Designing a minibinder against a carboxymuconolactone decarboxylase family protein

The target was a carboxymuconolactone decarboxylase family protein from Alphaproteobacteria: MGMPARRTQSEAFRVLANNPGVARVAYAQLTQLLENNKFDTRLRELMIMRIGWVTGSAYEWTNHWRVATTAGIPPEDILAVRDWRNSERLTQADKAILAATDECLAGKSISDAAWAEVAKHVTEPAQQVEFIIAMGNWMMFSLLFRNLRIPLAEGVFVWPPDGVASPAAER

The starting binder, 79 residues long: GKKKKMTPEEQEDFDKVLEELFEVFEEARAKNPSKESKDDLAELLFEALSIAFAQDLGAEEKKKAIYAIMKEVKEKHGV

Structure prediction before any mutation:
């Protein structure tokens, strides 16, 4: 969302524009989380990619692959979120975020053990608030993309880098 | 395109422009319930948001473009 306007980003905003009130608050929150963020950009993008994979959102995975690579995150690190427990590439901070994300995706609060690991790397309250809000934000956007069947732009390579869809994808 | 980041003062001023934008669109939408009008308004708001997110435009360029869209909404949709 902090990137130059693209057809992929445009399609989500085209749908949001049908509700100016929602568009207003979504824009404000996205600006804070993407442009003025206190929560680390790498950790945020790996979390978003994990949410897209676990929820089966082709839109979220495909769009944020571009955002993450443009932010300088190595493609091999991004791909590793699919099986992060077994990765030798992902850092302890990466894995702490992904473990906590998986607990929330399972419908639970973050366990004390997982939170203790997160807190080693996400140390300030402002960062911790953004971590949780960003998680909810992209779970919410996954719902939006999937339920309103928001299309990716024509010609976009879906499920980069290898075209392999998440097992959770239904469409 | 070159990335252009606003200063805090520019961002605050731009936020006021965006508040006006959203107020104009909410009023126009309420006054114009037809599907045709709602679709046109949605397209115009989409254009404004695309400008707001543009990384290659400075604050003044964004404001000018957004005021032009607001003027079009006011003229076409009676606000």
């Amino acid at each position: 969302m902090g990137m130059p306007a693209r057809r992929t980003q445009s399609e989500a905003f085209r749908v949001l524009a049908n509700n100016p009130g929602v568009a207003r608050v979504a824009y404000a929150q996205l600006t804070q989380l993407l442009e003025n963020n206190k929560f680390d950009t790498r950790l945020r993008e790996l979390m978003i990619m994990r949410i897209g994979w676990v929820t089966g959102s082709a839109y979220e995975w495909t769009n944020h692959w571009r955002v993450a690579t443009t932010a300088g995150i190595p493609p091999e690190d991004i791909l590793a979120v699919r099986d992060w427990r077994n990765s030798e590439r992902l850092t302890q901070a990466d894995k702490a975020i992904l473990a906590a994300t998986d607990e929330c995706l399972a419908g639970k609060s973050i366990s004390d053990a997982a939170w203790a690991e997160v807190a080693k790397h996400v140390t300030e309250p402002a960062q911790q608030v953004e971590f949780i809000i960003a998680m909810g934000n992209w779970m919410m956007f996954s719902l939006l993309f999937r339920n309103l069947r928001i299309p990716l732009a024509e010609g976009v390579f879906v499920w980069p880098p290898d075209g392999v869809a998440s097992p959770a994808a239904e469409r | 395109g070159k990335k252009k980041k606003m200063t805090p003062e520019e961002q605050e001023d731009f936020d006021k422009v965006l508040e006006e934008l959203f107020e104009v669109f909410e009023e126009a939408r309420a006054k114009n319930p037809s599907k045709e009008s709602k679709d046109d308004l949605a397209e115009l708001l989409f254009e404004a948001l695309s400008i707001a997110f543009a990384q290659d435009l400075g604050a003044e360029e964004k404001k000018k473009a957004i005021y032009a869209i607001m003027k079009e909404v006011k003229e076409k949709h009676g606000v």

Every structure and binding outcome here came from computation rather than measurement.

1. In this binder, L to M at position 49 did not appreciably alter predicted binding. The leucine, on helix 2, lay against target F13, and methionine also reached target A23 and Y27. The wider reach brought no benefit, so leucine stayed.

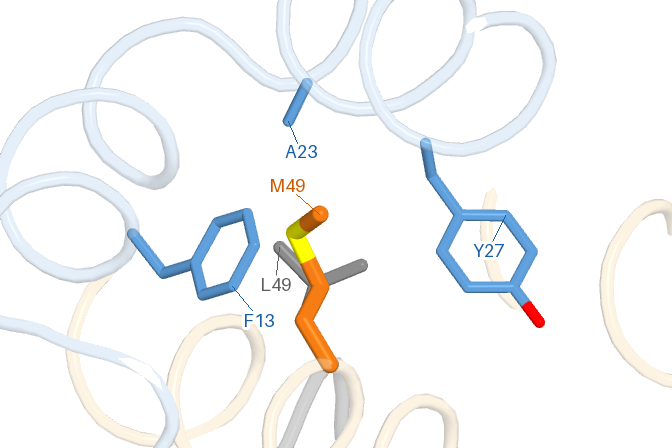
L to M at position 49, with the old side chain gray, the new one orange, and target F13, A23 and Y27 blue. The close-ups each come from a single predicted structure, whose polar contacts are dashed; some don't hold up in repeat predictions, and the text doesn't count them.

2. With E to D at position 23, modelled binding was stronger than for the starting design. This helix 1 glutamate had no lasting target contact, whereas aspartate formed a salt bridge with target R24, as did binder E26. The shorter acid probably held its charge closer to the arginine. The edit was kept.

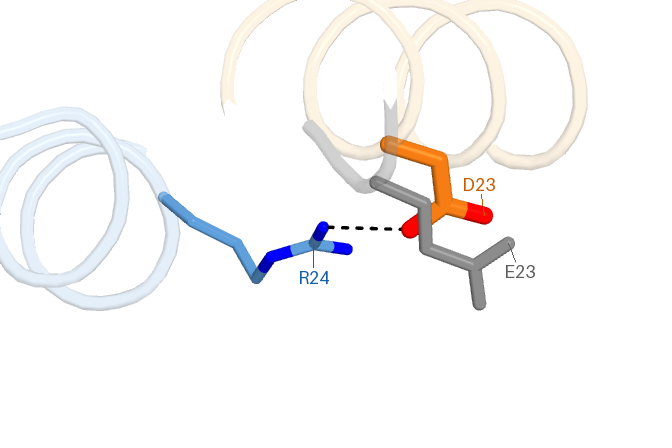
E to D at position 23, with target R24.

3. E to W at position 43 appeared to impair predicted binding and was dropped. On helix 2, the glutamate had formed salt bridges with target R7 and R14. Tryptophan merely rested against them, and binder A42 lost target A17. Neutral bulk was presumably a poor substitute for opposite charge.

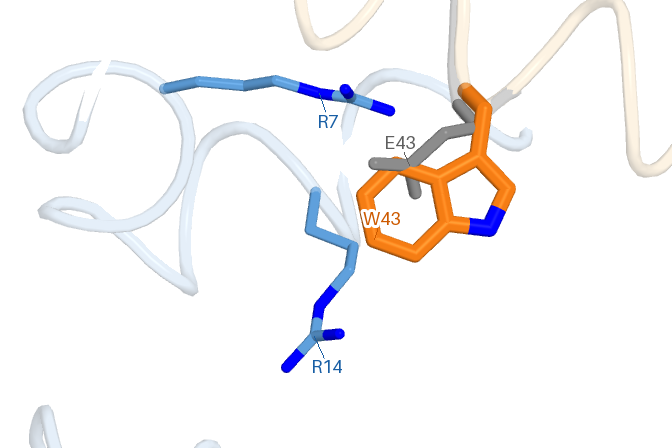
E to W at position 43, with target R7 and R14.

4. A to W at position 52 reduced computed binding, so alanine stayed. Its methyl group sat on helix 2 against target Y27. The tryptophan variant could not be placed reliably, which left crowding as a plausible but unconfirmed cause.

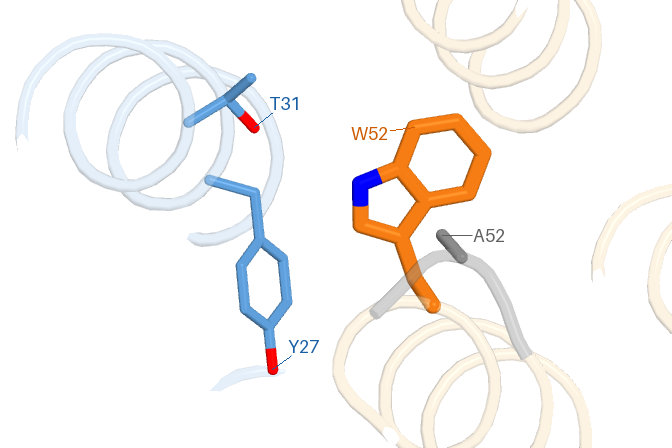
A to W at position 52, with target Y27 and T31.

5. With F to Y at position 22, predicted binding was weaker than for the best design so far. The helix 1 phenylalanine lay against target A23 and R24, while tyrosine gave no dependable bound structure. Burying its hydroxyl may have been costly. Phenylalanine was retained.

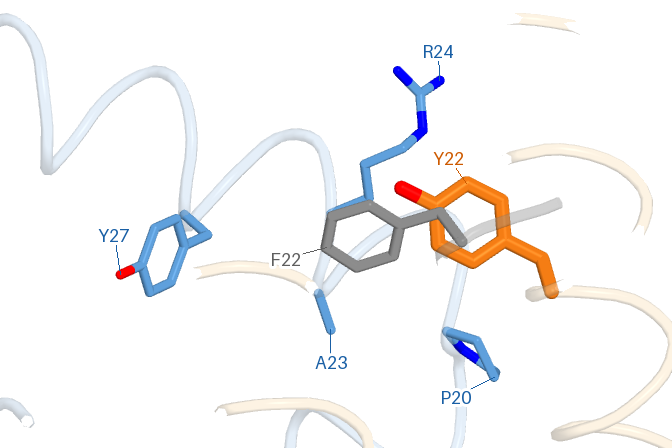
F to Y at position 22, with target P20, A23, R24 and Y27.

6. L to R at position 45 appeared to impair modelled binding severely and was rejected. The helix 2 leucine had covered target A17 and P20. No trustworthy arrangement emerged with arginine, whose length and charge likely suited that nonpolar patch badly.

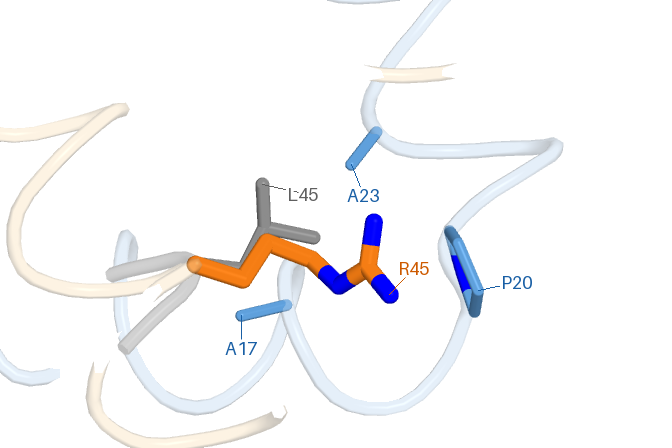
L to R at position 45, with target A17, P20 and A23.

7. Q to W at position 55 left predicted binding essentially unchanged. This loop glutamine had no consistent partner on the target. Tryptophan only grazed target R66, although the binder shifted its position. The edit was not kept.

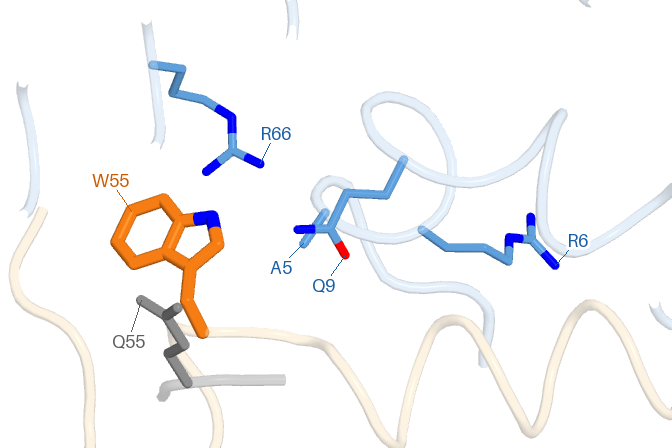
Q to W at position 55, with target A5, R6, Q9 and R66.

8. With A to G at position 65, computed binding was about the same as for the best design so far. Removing this helix 3 methyl group ended a contact with target M3, which evidently mattered little. Alanine remained.

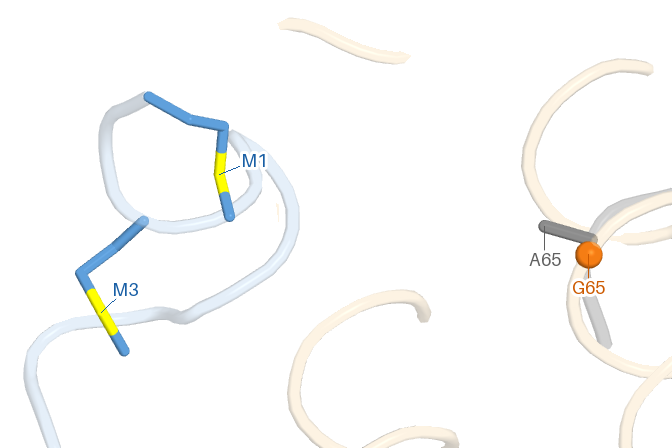
A to G at position 65, with target M1 and M3.

9. L to R at position 18 appeared to have little effect on predicted binding, and leucine stayed. From helix 1, arginine kept the contact with target Y27 and added A28, perhaps through its hydrocarbon stem. Binder Q11 reached target N36 and binder F22 reached target Y27, but binder R29 and A42 both lost target N18. The gains and losses may have cancelled.

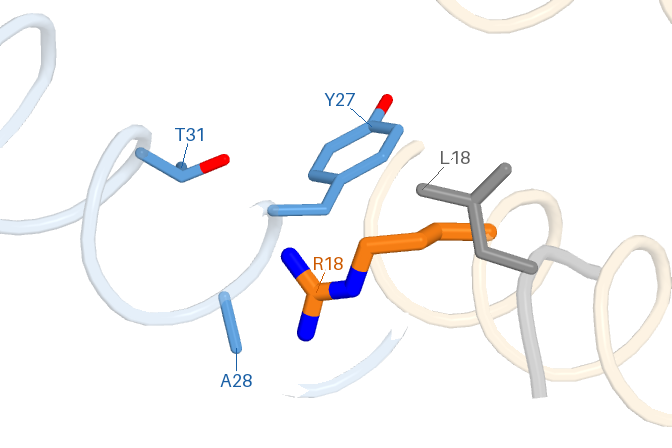
L to R at position 18, with target Y27, A28 and T31.

10. F to V at position 25 boosted predicted binding and was carried forward. The helix 1 phenylalanine had only skimmed target P20, whereas valine settled against it. Binder Q11 and D15 gained hydrogen bonds to target Y27, and Q11 also met target T31, though binder R29 lost its hydrogen bond to the backbone of target N18. The smaller side chain probably let the helix seat better.

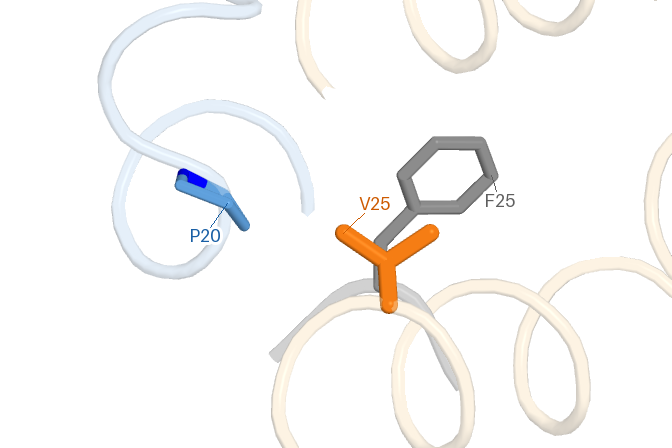
F to V at position 25, with target P20.

11. With L to R at position 45, now alongside binder V25, modelled binding was far weaker than for the best design so far. Leucine had still covered target A17 and P20, and arginine again yielded no reliable complex. The likely mismatch persisted, and the edit was discarded.

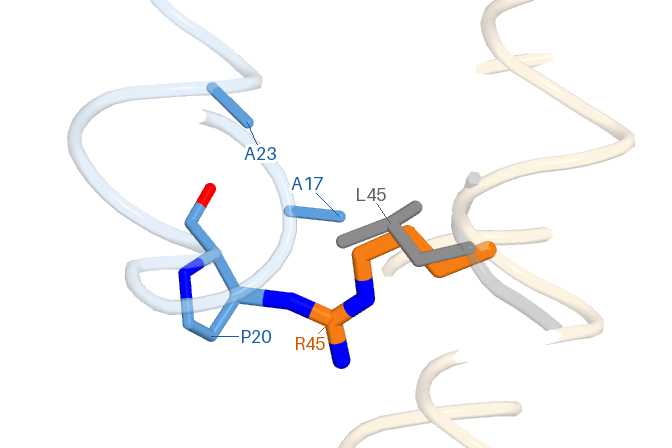
L to R at position 45, with target A17, P20 and A23.

12. L to W at position 49 appeared to impair computed binding greatly and was dropped. Tryptophan kept target F13 and added Y27, but the binder moved. Binder F53 lost target F13, and binder Q11 lost its hydrogen bond to target Y27. Binder R29 regained the backbone of target N18 and binder F46 met target S10, without making up the deficit. The large ring seemingly forced a poorer fit.

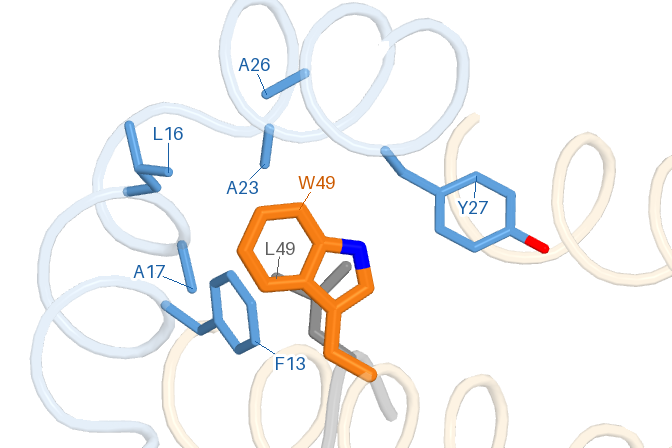
L to W at position 49, with target residues including F13, A23 and Y27.

13. E to Q at position 19 made no real difference to predicted binding. This helix 1 side chain still leaned on target R24, with a hydrogen bond replacing the salt bridge, and binder L49 reached target Y27. A neutral polar group seemed sufficient here, but glutamate was retained.

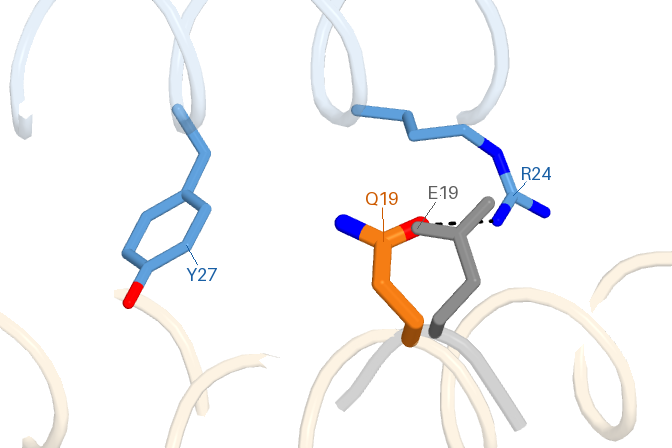
E to Q at position 19, with target R24 and Y27.

14. With E to V at position 47, expected binding roughly matched the best design so far. The helix 2 glutamate had no stable target contact in that design, while valine touched target M3. As in round 8, that contact seemed to count for little, and the edit was left out.

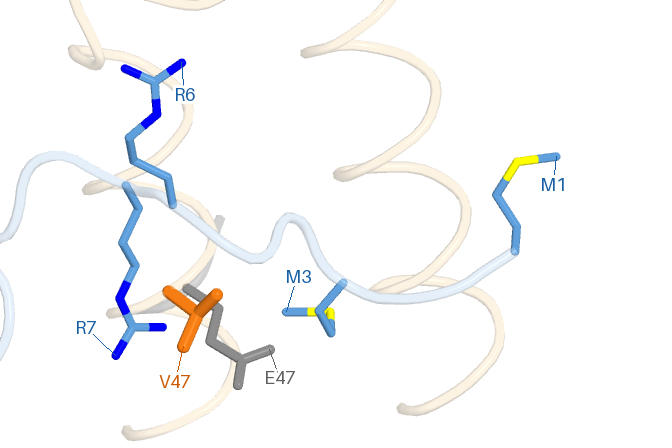
E to V at position 47, with target M1, M3, R6 and R7.

15. L to F at position 49 appeared to impair predicted binding, so leucine stayed. Phenylalanine touched target A23 and Y27 as well as F13. However, binder Q11 and D15 lost their hydrogen bonds to target Y27, and Q11 came off target T31. A rigid ring here probably disturbed how helix 1 met the target.

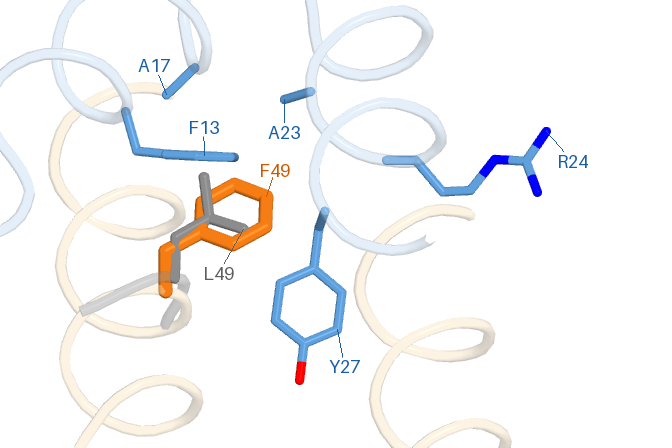
L to F at position 49, with target residues including F13, A23 and Y27.

16. L to F at position 45 sharply reduced modelled binding and was rejected. The ring kept target A17 and P20 and added A23, while binder F22 lost that alanine. Binder L49 replaced binder A42 against target A17. Together with the arginine rounds, this suggested a site too tight for larger side chains, even nonpolar ones.

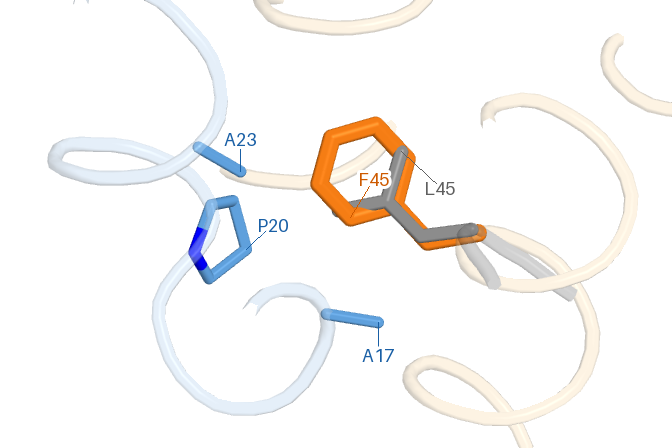
L to F at position 45, with target A17, P20 and A23.

17. With L to M at position 18, predicted binding was stronger than for the best design so far, and the edit was kept. Like leucine, methionine lay against target Y27, now joined by binder F22 and L49, and binder K3 formed a salt bridge with target E35. Binder Q11 lost its hydrogen bond to target Y27, binder E19 its packing against target R24, and binder A42 its contact with target N18. A flexible, uncharged chain may have eased packing around the tyrosine.

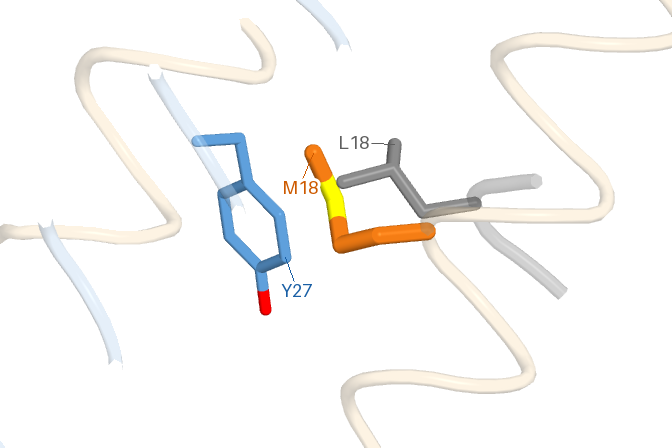
L to M at position 18, with target Y27.

18. F to G at position 46 appeared to improve computed binding and was kept. The helix 2 phenylalanine had rested on target F13 and R14, while glycine only brushed these and A17. Binder E43 now lay along target R14, binder F53 reached target T31, and binder Q55 hydrogen-bonded to the backbone of target V67. Glycine usually destabilizes helices, but removing the ring may have allowed a closer approach.

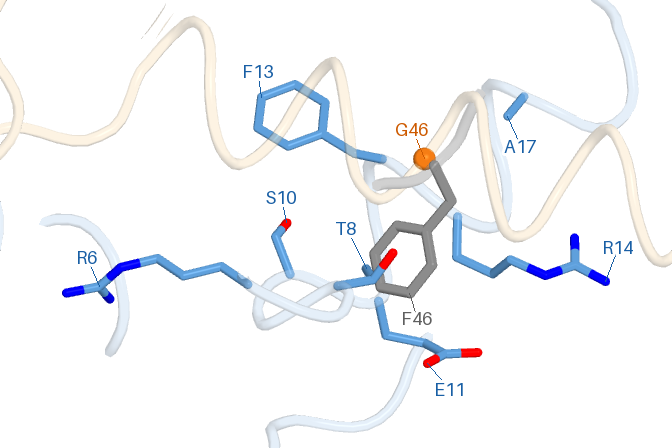
F to G at position 46, with target residues including F13, R14 and A17.

The best design overall combined M18, D23, V25 and G46, and was predicted to bind far better than the start: GKKKKMTPEEQEDFDKVMEELFDVVEEARAKNPSKESKDDLAELLGEALSIAFAQDLGAEEKKKAIYAIMKEVKEKHGV

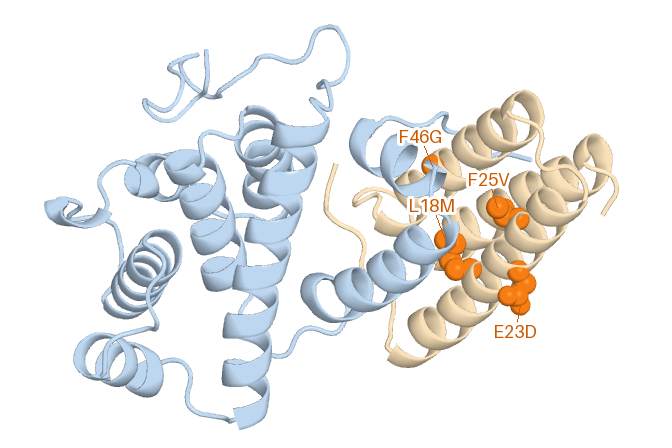
The final complex, with the target pale blue, the binder pale orange, and side chains that differ from the start as orange spheres.

The predictions favored a closely fitted nonpolar core. Binder M18, F22, L49, A52 and F53 gathered around target Y27, with L49 and F53 also covering target F13. Binder V25 and L45 met target P20, and binder A42 and L45 met target A17. Among the residues tried, the preferred ones were methionine at binder position 18, phenylalanine at 22, valine at 25, leucine at 45, glycine at 46, leucine or methionine at 49, and alanine at 52.

Around that core, they favored acids facing the target's arginines, especially binder D23 against target R24 and binder E43 against target R14. Position 19 accepted glutamine as readily as glutamate. The final model also paired binder E47 and D56 with target R7 and R6, respectively, and hydrogen-bonded binder D15 to target Y27, though no round isolated those interactions.

The things to avoid in the binder were aromatic bulk at 45, 49 and 52, arginine at 45, tyrosine at 22, and tryptophan in place of the acid at 43. A side chain that touched more of the target was often no better, and the predicted gains came with edits that also brought other binder residues into contact.